The surface covered by the binder in this study lay on a bacterial parvulin-like PPIase, where strands and short helices presented histidines and hydrophobic side chains, and nearby loops added polar and charged ones. The binder was an antibody Fv, made of a heavy-chain and a light-chain variable domain.

Target sequence: MADQVGAAHILLMYAGSARSTATRSKEEALQQIKDMKTEIDNGADFGELAQQHSDCPSGASGGDLGTFGRGQMVPEFEQAAFSMEVGATSDVVETDFGYHLIQRTA

Starting design: VH: EVQLVQSGAEVKKPGSSVKVSCKASGGNFRREYISWVRQAPGQGLEWMGAIIVISGTTNYAQKFQGRVTITADESTSTAYMELSSLRSEDTAVYYCARDGYGTYGLDYWGQGTLVTVSS VL: NFMLTQPHSVSESPGKTVTISCTRSSGNIGNFYVQWYQQRPGSAPTTVIYENNKRPSGVPDRFSGSIDSSSNSASLTISGLKTEDEADYYCQSSKFLSPAVIFGGGTKLTVL

A model of the two together, with the target as the first chain:
């Protein structure tokens, strides 16, 4: 059982999600993040999509969050990241902040 | 600009509850994230919890779980913090504060509400 | 869960430079924005640095913030110290995408 994992993510916020200045609707955000999942499954570079579209500051670094332990992320994000195999990209994960794709990097 | 105005000072007996109000103006209350922070005399700042106004979602510091309730009323642009089962150690100035756009920082603070718990 | 550790107090003479440290106990400090607040006696805190190194309008440019990943710390630097800078200073960070706000223990700055 790993005490630490490495992950990157893409976040799409929507109007009304936590701390959001986004104008897209929740429905638009969900569709856009699903489209990105499809692009990634078809070989698109996760880091480039994060740089282009992520609403998180980590987007500038390809979505990279480095390594982290339990208790450092919101529960939904933590559960997904710790349950994934290295190299995998998650299905859409919802938090109060919006919709995420998570890639396990370590 | 954004202002947060809190209710006045209160004196409470141990075992009672207090409910402090925080009225917001000058911004878009529905989109705001309101935190509550307290400061005992001579002590540091201590985060108690927060509410995401639009969803009503609350998060509480573990220390206050079960004793604190944070609510918001969009029609009056007012957030509330209620702390129950008061003890003398709860004597403090209680602040509400707003999170700034694009940050996780508290950029506008209310004036503070002194709550004194004494027998 | 994590802690932010600050020195209890620092002192320095007018016109000099002081640096207040803020060390994060777990998680890479660079993955989270750090804010700094100034609190004068009897007043609510006010922000002097947000997003690691940015100043709100009205905060003098002698206030600066920085991050040092190797020591997992943030620093508030105040140059050209004035007696009006005498206050308590708090750093603040968060968990990733969490409403939870964690403050440092605070540093009392005395300008002698």
């Amino acid at each position: 059982m790993a005490d630490q994992v490495g992950a990157a993510h893409i976040l799409l916020m929507y109007a009304g999600s936590a701390r959001s200045t986004a104008t897209r609707s929740k429905e638009e955000a969900l569709q856009q993040i699903k489209d990105m999942k499809t692009e990634i499954d078809n070989g698109a570079d996760f880091g480039e999509l994060a740089q282009q579209h992520s609403d998180c500051p980590s987007g500038a670094s390809g979505g990279d969050l480095g390594t982290f332990g339990r208790g450092q992320m919101v529960p939904e994000f933590e559960q997904a990241a710790f349950s994934m195999e290295v190299g995998a990209t998650s299905d859409v994960v919802e938090t109060d902040f919006g919709y995420h794709l998570i890639q396990r990097t370590a | 600009e954004v202002q947060l105005v809190q209710s006045g000072a209160e004196v409470k007996k141990p075992g009672s509850s207090v409910k402090v109000s925080c009225k917001a103006s000058g911004g878009n209350f529905r989109r705001e994230y309101i935190s509550w922070v307290r400061q005992a005399p001579g002590q540091g700042l201590e985060w108690m919890g927060a509410i995401i106004v639009i969803s009503g979602t609350t998060n509480y510091a573990q220390k206050f779980q079960g004793r604190v309730t944070i609510t918001a009323d969009e029609s009056t642009s007012t957030a509330y913090m209620e702390l129950s089962s008061l003890r003398s150690e709860d004597t403090a100035v209680y602040y509400c504060a707003r999170d700034g756009y694009g940050t996780y920082g508290l950029d506008y603070w209310g004036q503070g509400t002194l709550v004194t718990v004494s027998s | 869960n994590f802690m932010l550790t600050q020195p209890h107090s620092v002192s320095e003479s007018p016109g000099k430079t002081v640096t207040i440290s803020c060390t994060r106990s777990s998680g890479n400090i660079g993955n989270f924005y750090v804010q700094w607040y100034q609190q004068r006696p009897g007043s609510a805190p006010t922000t002097v640095i947000y997003e690691n190194n940015k100043r709100p309008s009205g905060v003098p440019d002698r206030f600066s913030g920085s991050i040092d990943s190797s020591s997992n710390s943030a620093s508030l630097t105040i140059s050209g110290l004035k007696t009006e800078d005498e206050a308590d200073y708090y750093c603040q960070s968060s968990k990733f995408l969490s409403p939870a706000v964690i403050f440092g223990g605070g540093t009392k700055l005395t300008v002698l």

All structures and outcomes here came from computational prediction, and none was measured. Residues are numbered sequentially along each chain, not by an antibody scheme. Each candidate was built on the best design so far, and its substitutions were carried forward only if it ranked higher.

The first candidate paired light-chain F96Y with L97S in CDR-L3 and ranked lower than the start. Both substitutions added a hydroxyl, and the second also removed hydrophobic bulk. Neither design could be placed reliably on the target, so there were no contacts to explain the difference.

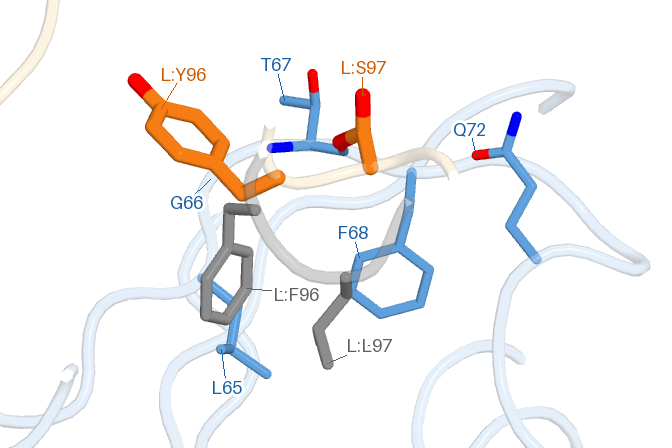
Light-chain F96Y and L97S near target Leu65, Phe68 and Gln72, with the old binder laid onto the new pose, old side chains gray, new ones orange and target residues blue. Dashes in these pictures mark polar contacts in a single prediction; a bond that most other predictions lack is treated as absent in the text.

Light-chain N31S, in CDR-L1, ranked higher and was kept. The antibody now had a well-defined position, with the new serine resting against target Ser58 and Leu65 and hydrogen bonding to the backbone of target Asp64. A shorter polar side chain may have fitted this spot more easily than asparagine.

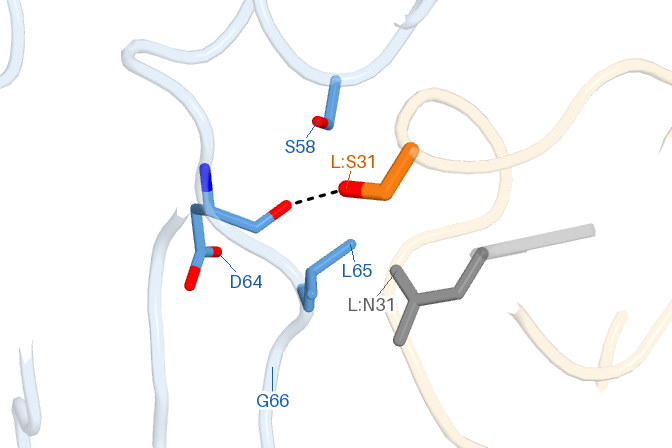
Light-chain N31S beside target Ser58, Asp64 and Leu65.

Heavy-chain E32Y and Y33I, together with light-chain P99I, left computed binding about the same and were not retained. Heavy-chain position 32 made no consistent contact either way. Heavy-chain Ile33 kept the tyrosine's contact with target Ala18 but lost target Phe97, which light-chain Ile99 picked up. A hydrogen bond formed between heavy-chain Thr57 and target Asp96 while other CDR-L3 packing was lost, so gains and losses may have cancelled.

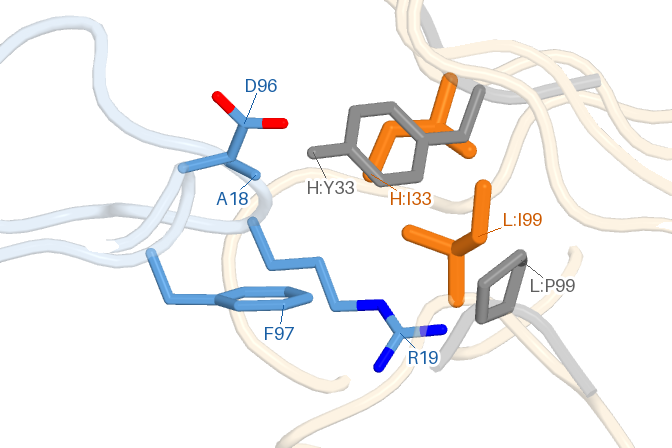
Heavy-chain Y33I and light-chain P99I with target Ala18, Arg19, Asp96 and Phe97.

Light-chain L97P was predicted to stabilize the complex and was carried forward. Leucine had lain against target Val74, Phe77, Phe97 and His100. The pose shifted, and proline settled among target His9, Leu65, Met73, Phe77 and His100. PPIases act on peptide bonds preceding proline, so this pocket plausibly suited the compact ring. New hydrogen bonds also joined heavy-chain Ser55 to target Asp96, and the backbone of light-chain Ser31 to that of target Ser58.

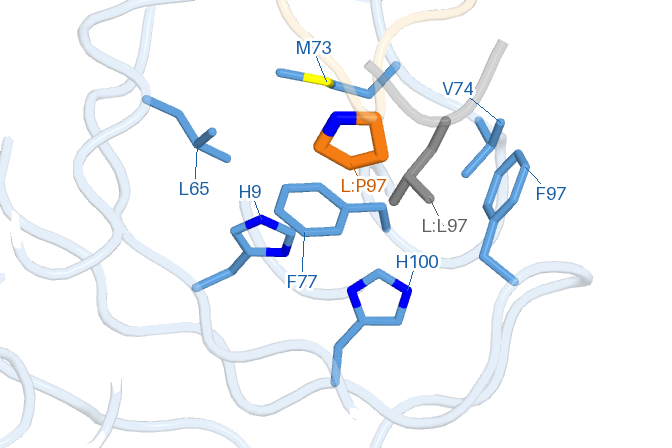
Light-chain L97P among target His9, Leu65, Met73, Phe77 and His100.

With light-chain P99W, computed binding went down. The proline had touched target Met73, whereas tryptophan leaned on target Val74. Some contacts appeared elsewhere, but heavy-chain Ser55 lost its hydrogen bond to target Asp96, suggesting that the bulky indole disturbed the fit beyond its own loop.

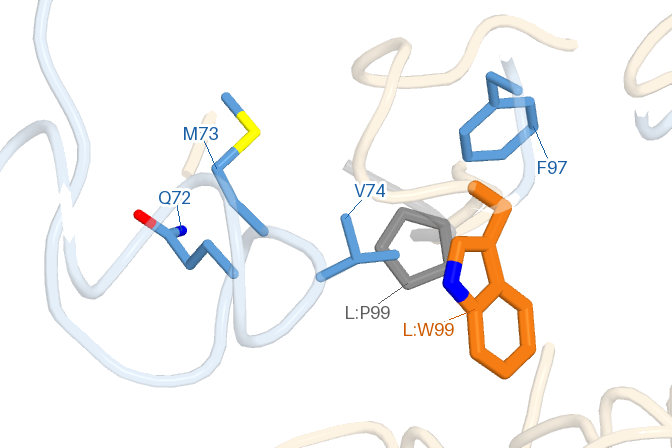
Light-chain P99W near target Gln72, Met73, Val74 and Phe97.

A candidate combining heavy-chain R31N and Y101E with light-chain F96D ranked lower. Heavy-chain position 31 only grazed the target before and after, while Y101E gave up packing against target Phe97. Light-chain Phe96 had nestled against target Leu11, Cys56 and Phe97, and aspartate exchanged that for a salt bridge to target Arg19. The new charge pair apparently did not repay the lost aromatic packing, though no single substitution could be blamed.

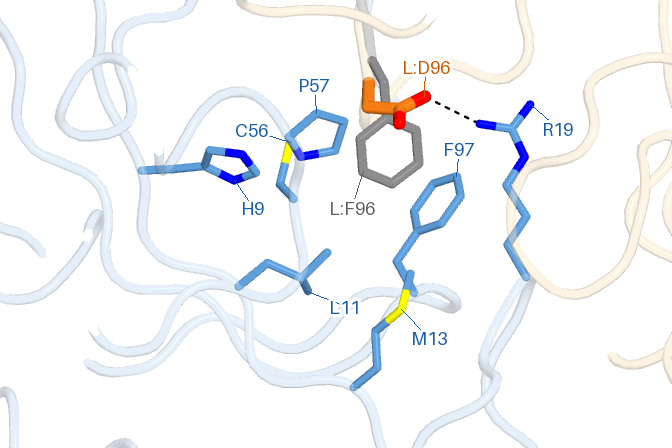
Light-chain F96D with target Leu11, Arg19, Cys56 and Phe97.

Heavy-chain R31Q with light-chain P97Y and P99S was expected to give a weaker binder. This antibody could no longer be positioned with confidence. Light-chain Pro97 had filled the pocket and Pro99 had touched target Met73, so replacing both may have spoiled the fit and loosened CDR-L3, but the three effects could not be separated.

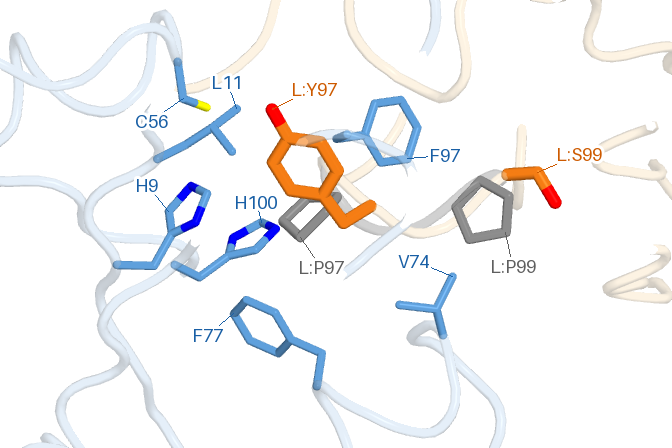
Light-chain P97Y and P99S with target His9, Val74, Phe77 and His100.

Light-chain S98I was predicted to destabilize the complex. Serine had hydrogen bonded to the backbone of target Gln72 and sat against target Met73. Isoleucine made contact with target Phe68 and Gln72 but had no hydroxyl to offer. The polar bond was probably worth more here than extra hydrophobic surface.

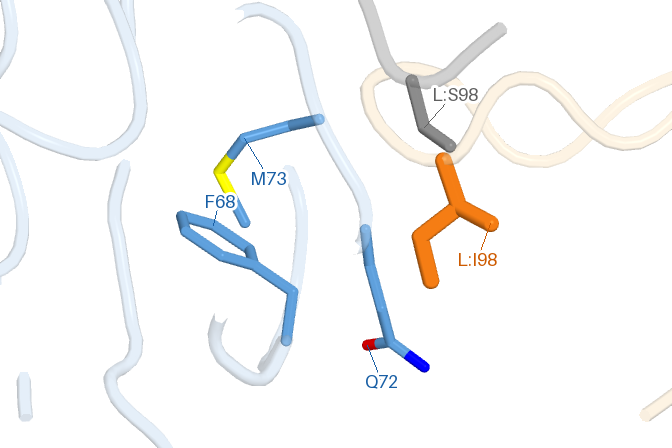
Light-chain S98I beside target Phe68, Gln72 and Met73.

Light-chain F96D on its own ranked lower. The phenyl ring's packing against target Leu11, Cys56 and Phe97 disappeared, and aspartate merely brushed target Arg19, Leu65 and Met73. Leaving a charge without a firm partner beside a hydrophobic patch was the likely cost.

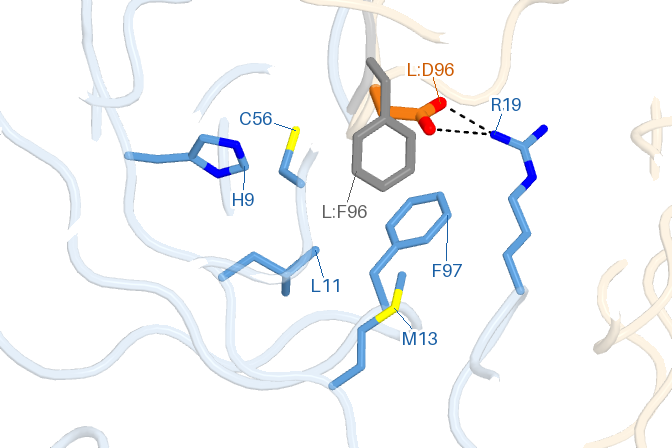
Light-chain F96D near target Leu11, Met13, Arg19, Cys56 and Phe97.

Heavy-chain Y101I plus light-chain P97K sent computed binding sharply down, and no dependable pose remained. The tyrosine had rested on target Phe97, and the proline had occupied the pocket around target Met73 and Phe77. A long, charged lysine seemed a poor match for that largely nonpolar site, although the heavy-chain substitution may have contributed.

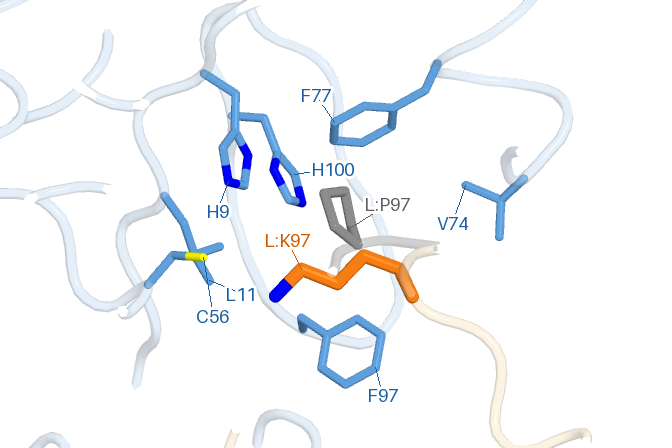
Light-chain P97K with target His9, Phe77, Phe97 and His100.

Light-chain G30I ranked higher and became the best design so far. Glycine had only skimmed target Pro57 and Ser61, whereas isoleucine packed against that serine, presumably filling unused space beside CDR-L1. Light-chain Pro97 also gained contact with target Phe97, while light-chain Pro99 let go of target Met73.

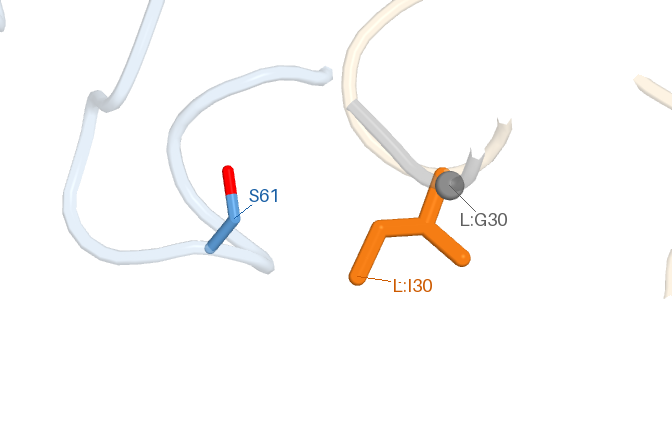
Light-chain G30I next to target Ser61.

Light-chain F96D, applied to this new background, ranked far lower. Aspartate did form a salt bridge with target Arg19, but it displaced a ring that had touched target Leu11, Met13, Cys56 and Phe97. Light-chain Pro97 also lost target Leu65. A salt bridge alone appeared to be poor compensation for that packing.

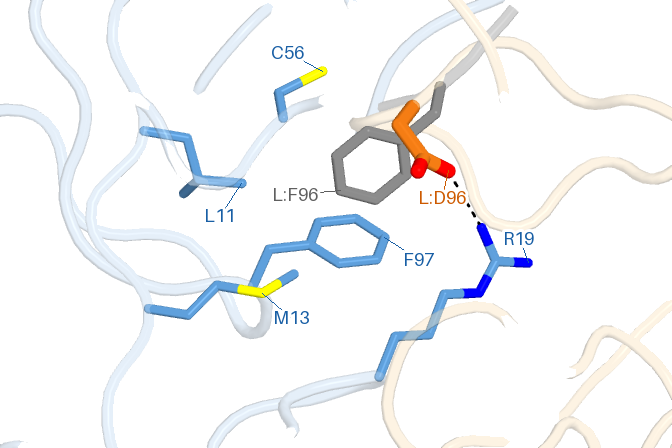
Light-chain F96D among target Leu11, Met13, Arg19, Cys56 and Phe97.

Heavy-chain Y33I with light-chain P99I raised computed binding, and both were kept. Heavy-chain position 33 traded target Ala18 for Arg19 while holding on to target Phe97. Light-chain Ile99 also reached that ring, where proline had made only glancing contacts with target Gln72 and Val74. Added hydrophobic packing may explain the gain. The same pair had made little difference earlier, but that candidate included heavy-chain E32Y and lacked light-chain Pro97 and Ile30.

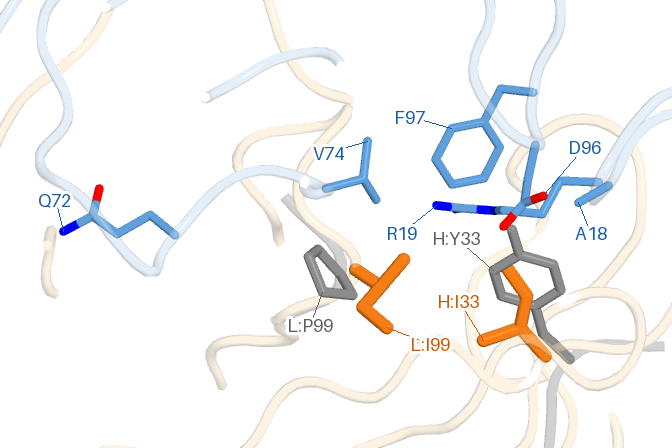
Heavy-chain Y33I and light-chain P99I with target Ala18, Arg19, Val74 and Phe97.

Heavy-chain Y101K with light-chain F96D and A100I was expected to make a stronger binder, and all three were carried forward. The lysine lay against target Arg19, as tyrosine had. Aspartate again swapped broad packing for a salt bridge to that arginine, and this time the backbone of light-chain Ser98 hydrogen bonded to it too. Light-chain Ile100 packed against target Gln72, where alanine had made no lasting contact.

These gains may have outweighed the packing lost at target Leu65 and Phe97. Since F96D alone had ranked lower twice, its value probably depended on its companions or the changed background, or else the other substitutions simply covered its cost.

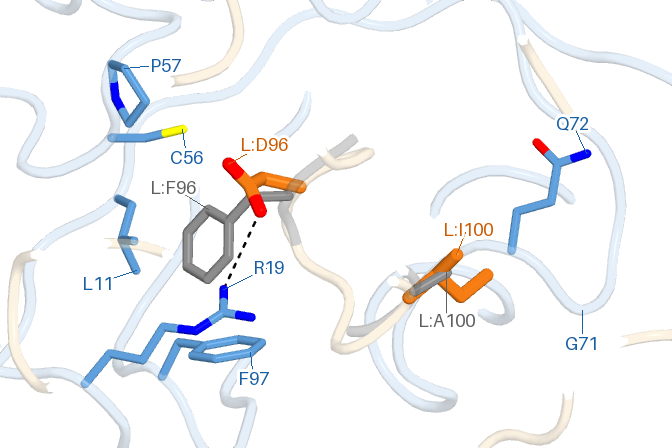
Light-chain F96D and A100I with target Arg19, Cys56, Gln72 and Phe97.

Heavy-chain D99E and light-chain S94H together ranked higher and were retained. Glutamate preserved the aspartate's salt bridge from CDR-H3 to target Arg19, perhaps with a more comfortable reach. Histidine just brushed target Pro57, where serine had had no regular partner. Elsewhere, heavy-chain Ile52 met target Phe97 and light-chain Asp96 met target Cys56, while heavy-chain Thr57 left target Pro75. The contacts did not reveal which substitution mattered more.

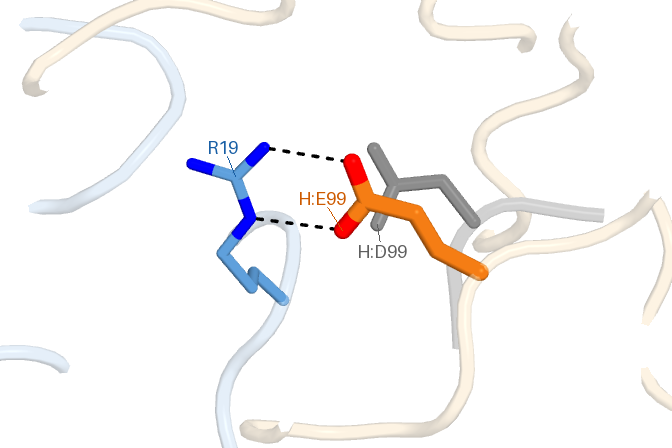
Heavy-chain D99E beside target Arg19.

Heavy-chain Y104D with light-chain D96L was predicted to destabilize the complex greatly. The pair effectively moved a salt bridge with target Arg19 from the light chain to the heavy chain. Leucine packed against target Cys56 and Phe97, but the tyrosine's packing with target Arg19 and Pro57 was gone, as was the hydrogen bond from heavy-chain Thr57 to target Asp96. The arrangement around the arginine seemed to matter more than net charge.

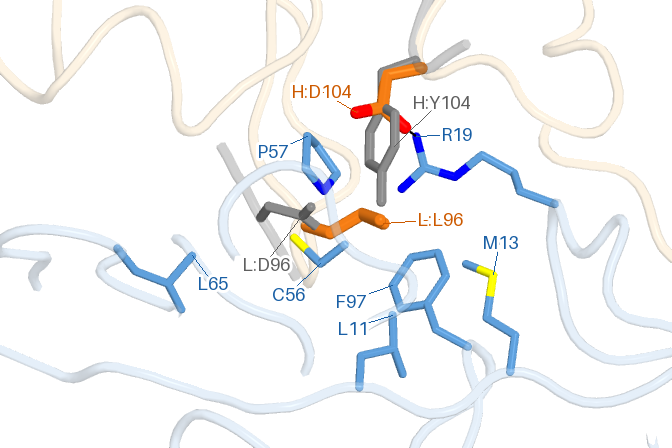
Light-chain D96L and heavy-chain Y104D with target Arg19, Cys56, Pro57 and Phe97.

Heavy-chain R31M and E99Y with light-chain I30L ranked far lower. Methionine still touched target Gly16 but lost the arginine's hydrogen bond to its backbone. Tyrosine scarcely reached target Arg19, with which glutamate had formed a salt bridge, and leucine only grazed target Ser61, where isoleucine had packed. The broken salt bridge was a plausible main cause, though it was not tested alone.

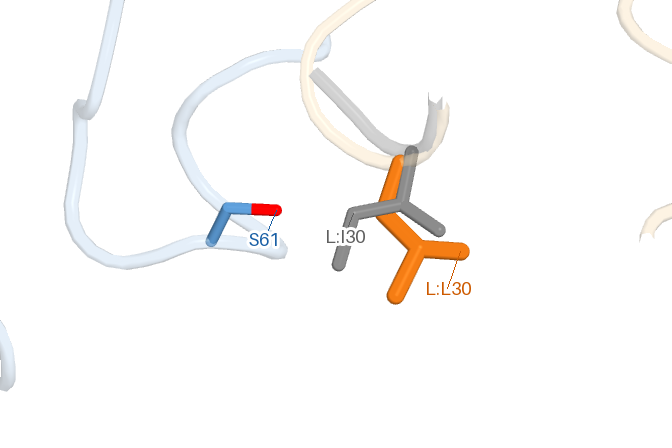
Light-chain I30L next to target Ser61.

The best design overall was the candidate that added heavy-chain D99E and light-chain S94H, and it ranked far higher than the start, with a confidently predicted interface. In all, it carried heavy-chain Y33I, D99E and Y101K, and light-chain G30I, N31S, S94H, F96D, L97P, P99I and A100I.

Final design: VH: EVQLVQSGAEVKKPGSSVKVSCKASGGNFRREIISWVRQAPGQGLEWMGAIIVISGTTNYAQKFQGRVTITADESTSTAYMELSSLRSEDTAVYYCAREGKGTYGLDYWGQGTLVTVSS VL: NFMLTQPHSVSESPGKTVTISCTRSSGNIISFYVQWYQQRPGSAPTTVIYENNKRPSGVPDRFSGSIDSSSNSASLTISGLKTEDEADYYCQSHKDPSIIVIFGGGTKLTVL

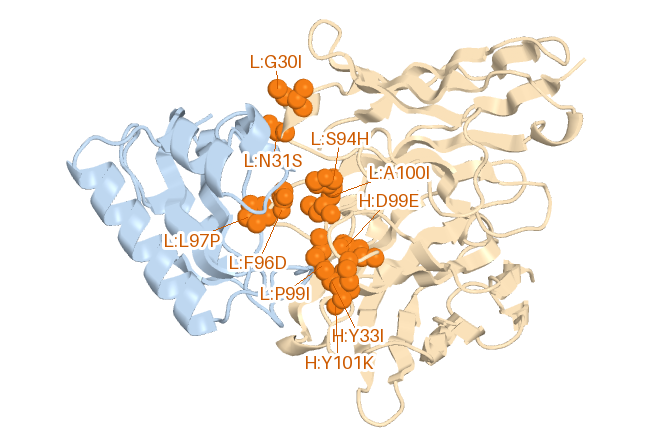
The whole final complex, with the target pale blue, the binder pale orange and side chains that differ from the start as orange spheres.

Against this target, the predictions favored a proline at light-chain position 97, seated among target His9, Met73, Val74, Phe77, Phe97 and His100. Around it they favored small hydrogen-bonding side chains at light-chain positions 31 and 98, where serines reached the target backbone, and isoleucine at light-chain position 30 against target Ser61. Isoleucines at heavy-chain position 33 and light-chain positions 99 and 100 were supported only as parts of combinations.

The other focus was target Arg19, held by salt bridges from heavy-chain Glu99 and light-chain Asp96 and flanked by heavy-chain Ile33 and Tyr104. Heavy-chain Ser55 and Thr57 supplied hydroxyls to target Asp96. The predictions argued against tryptophan at light-chain position 99, isoleucine at light-chain position 98, and trading light-chain Phe96 for aspartate with no accompanying change. The steepest other drops came from combinations that put lysine in the proline pocket or dismantled the acidic and aromatic surroundings of target Arg19.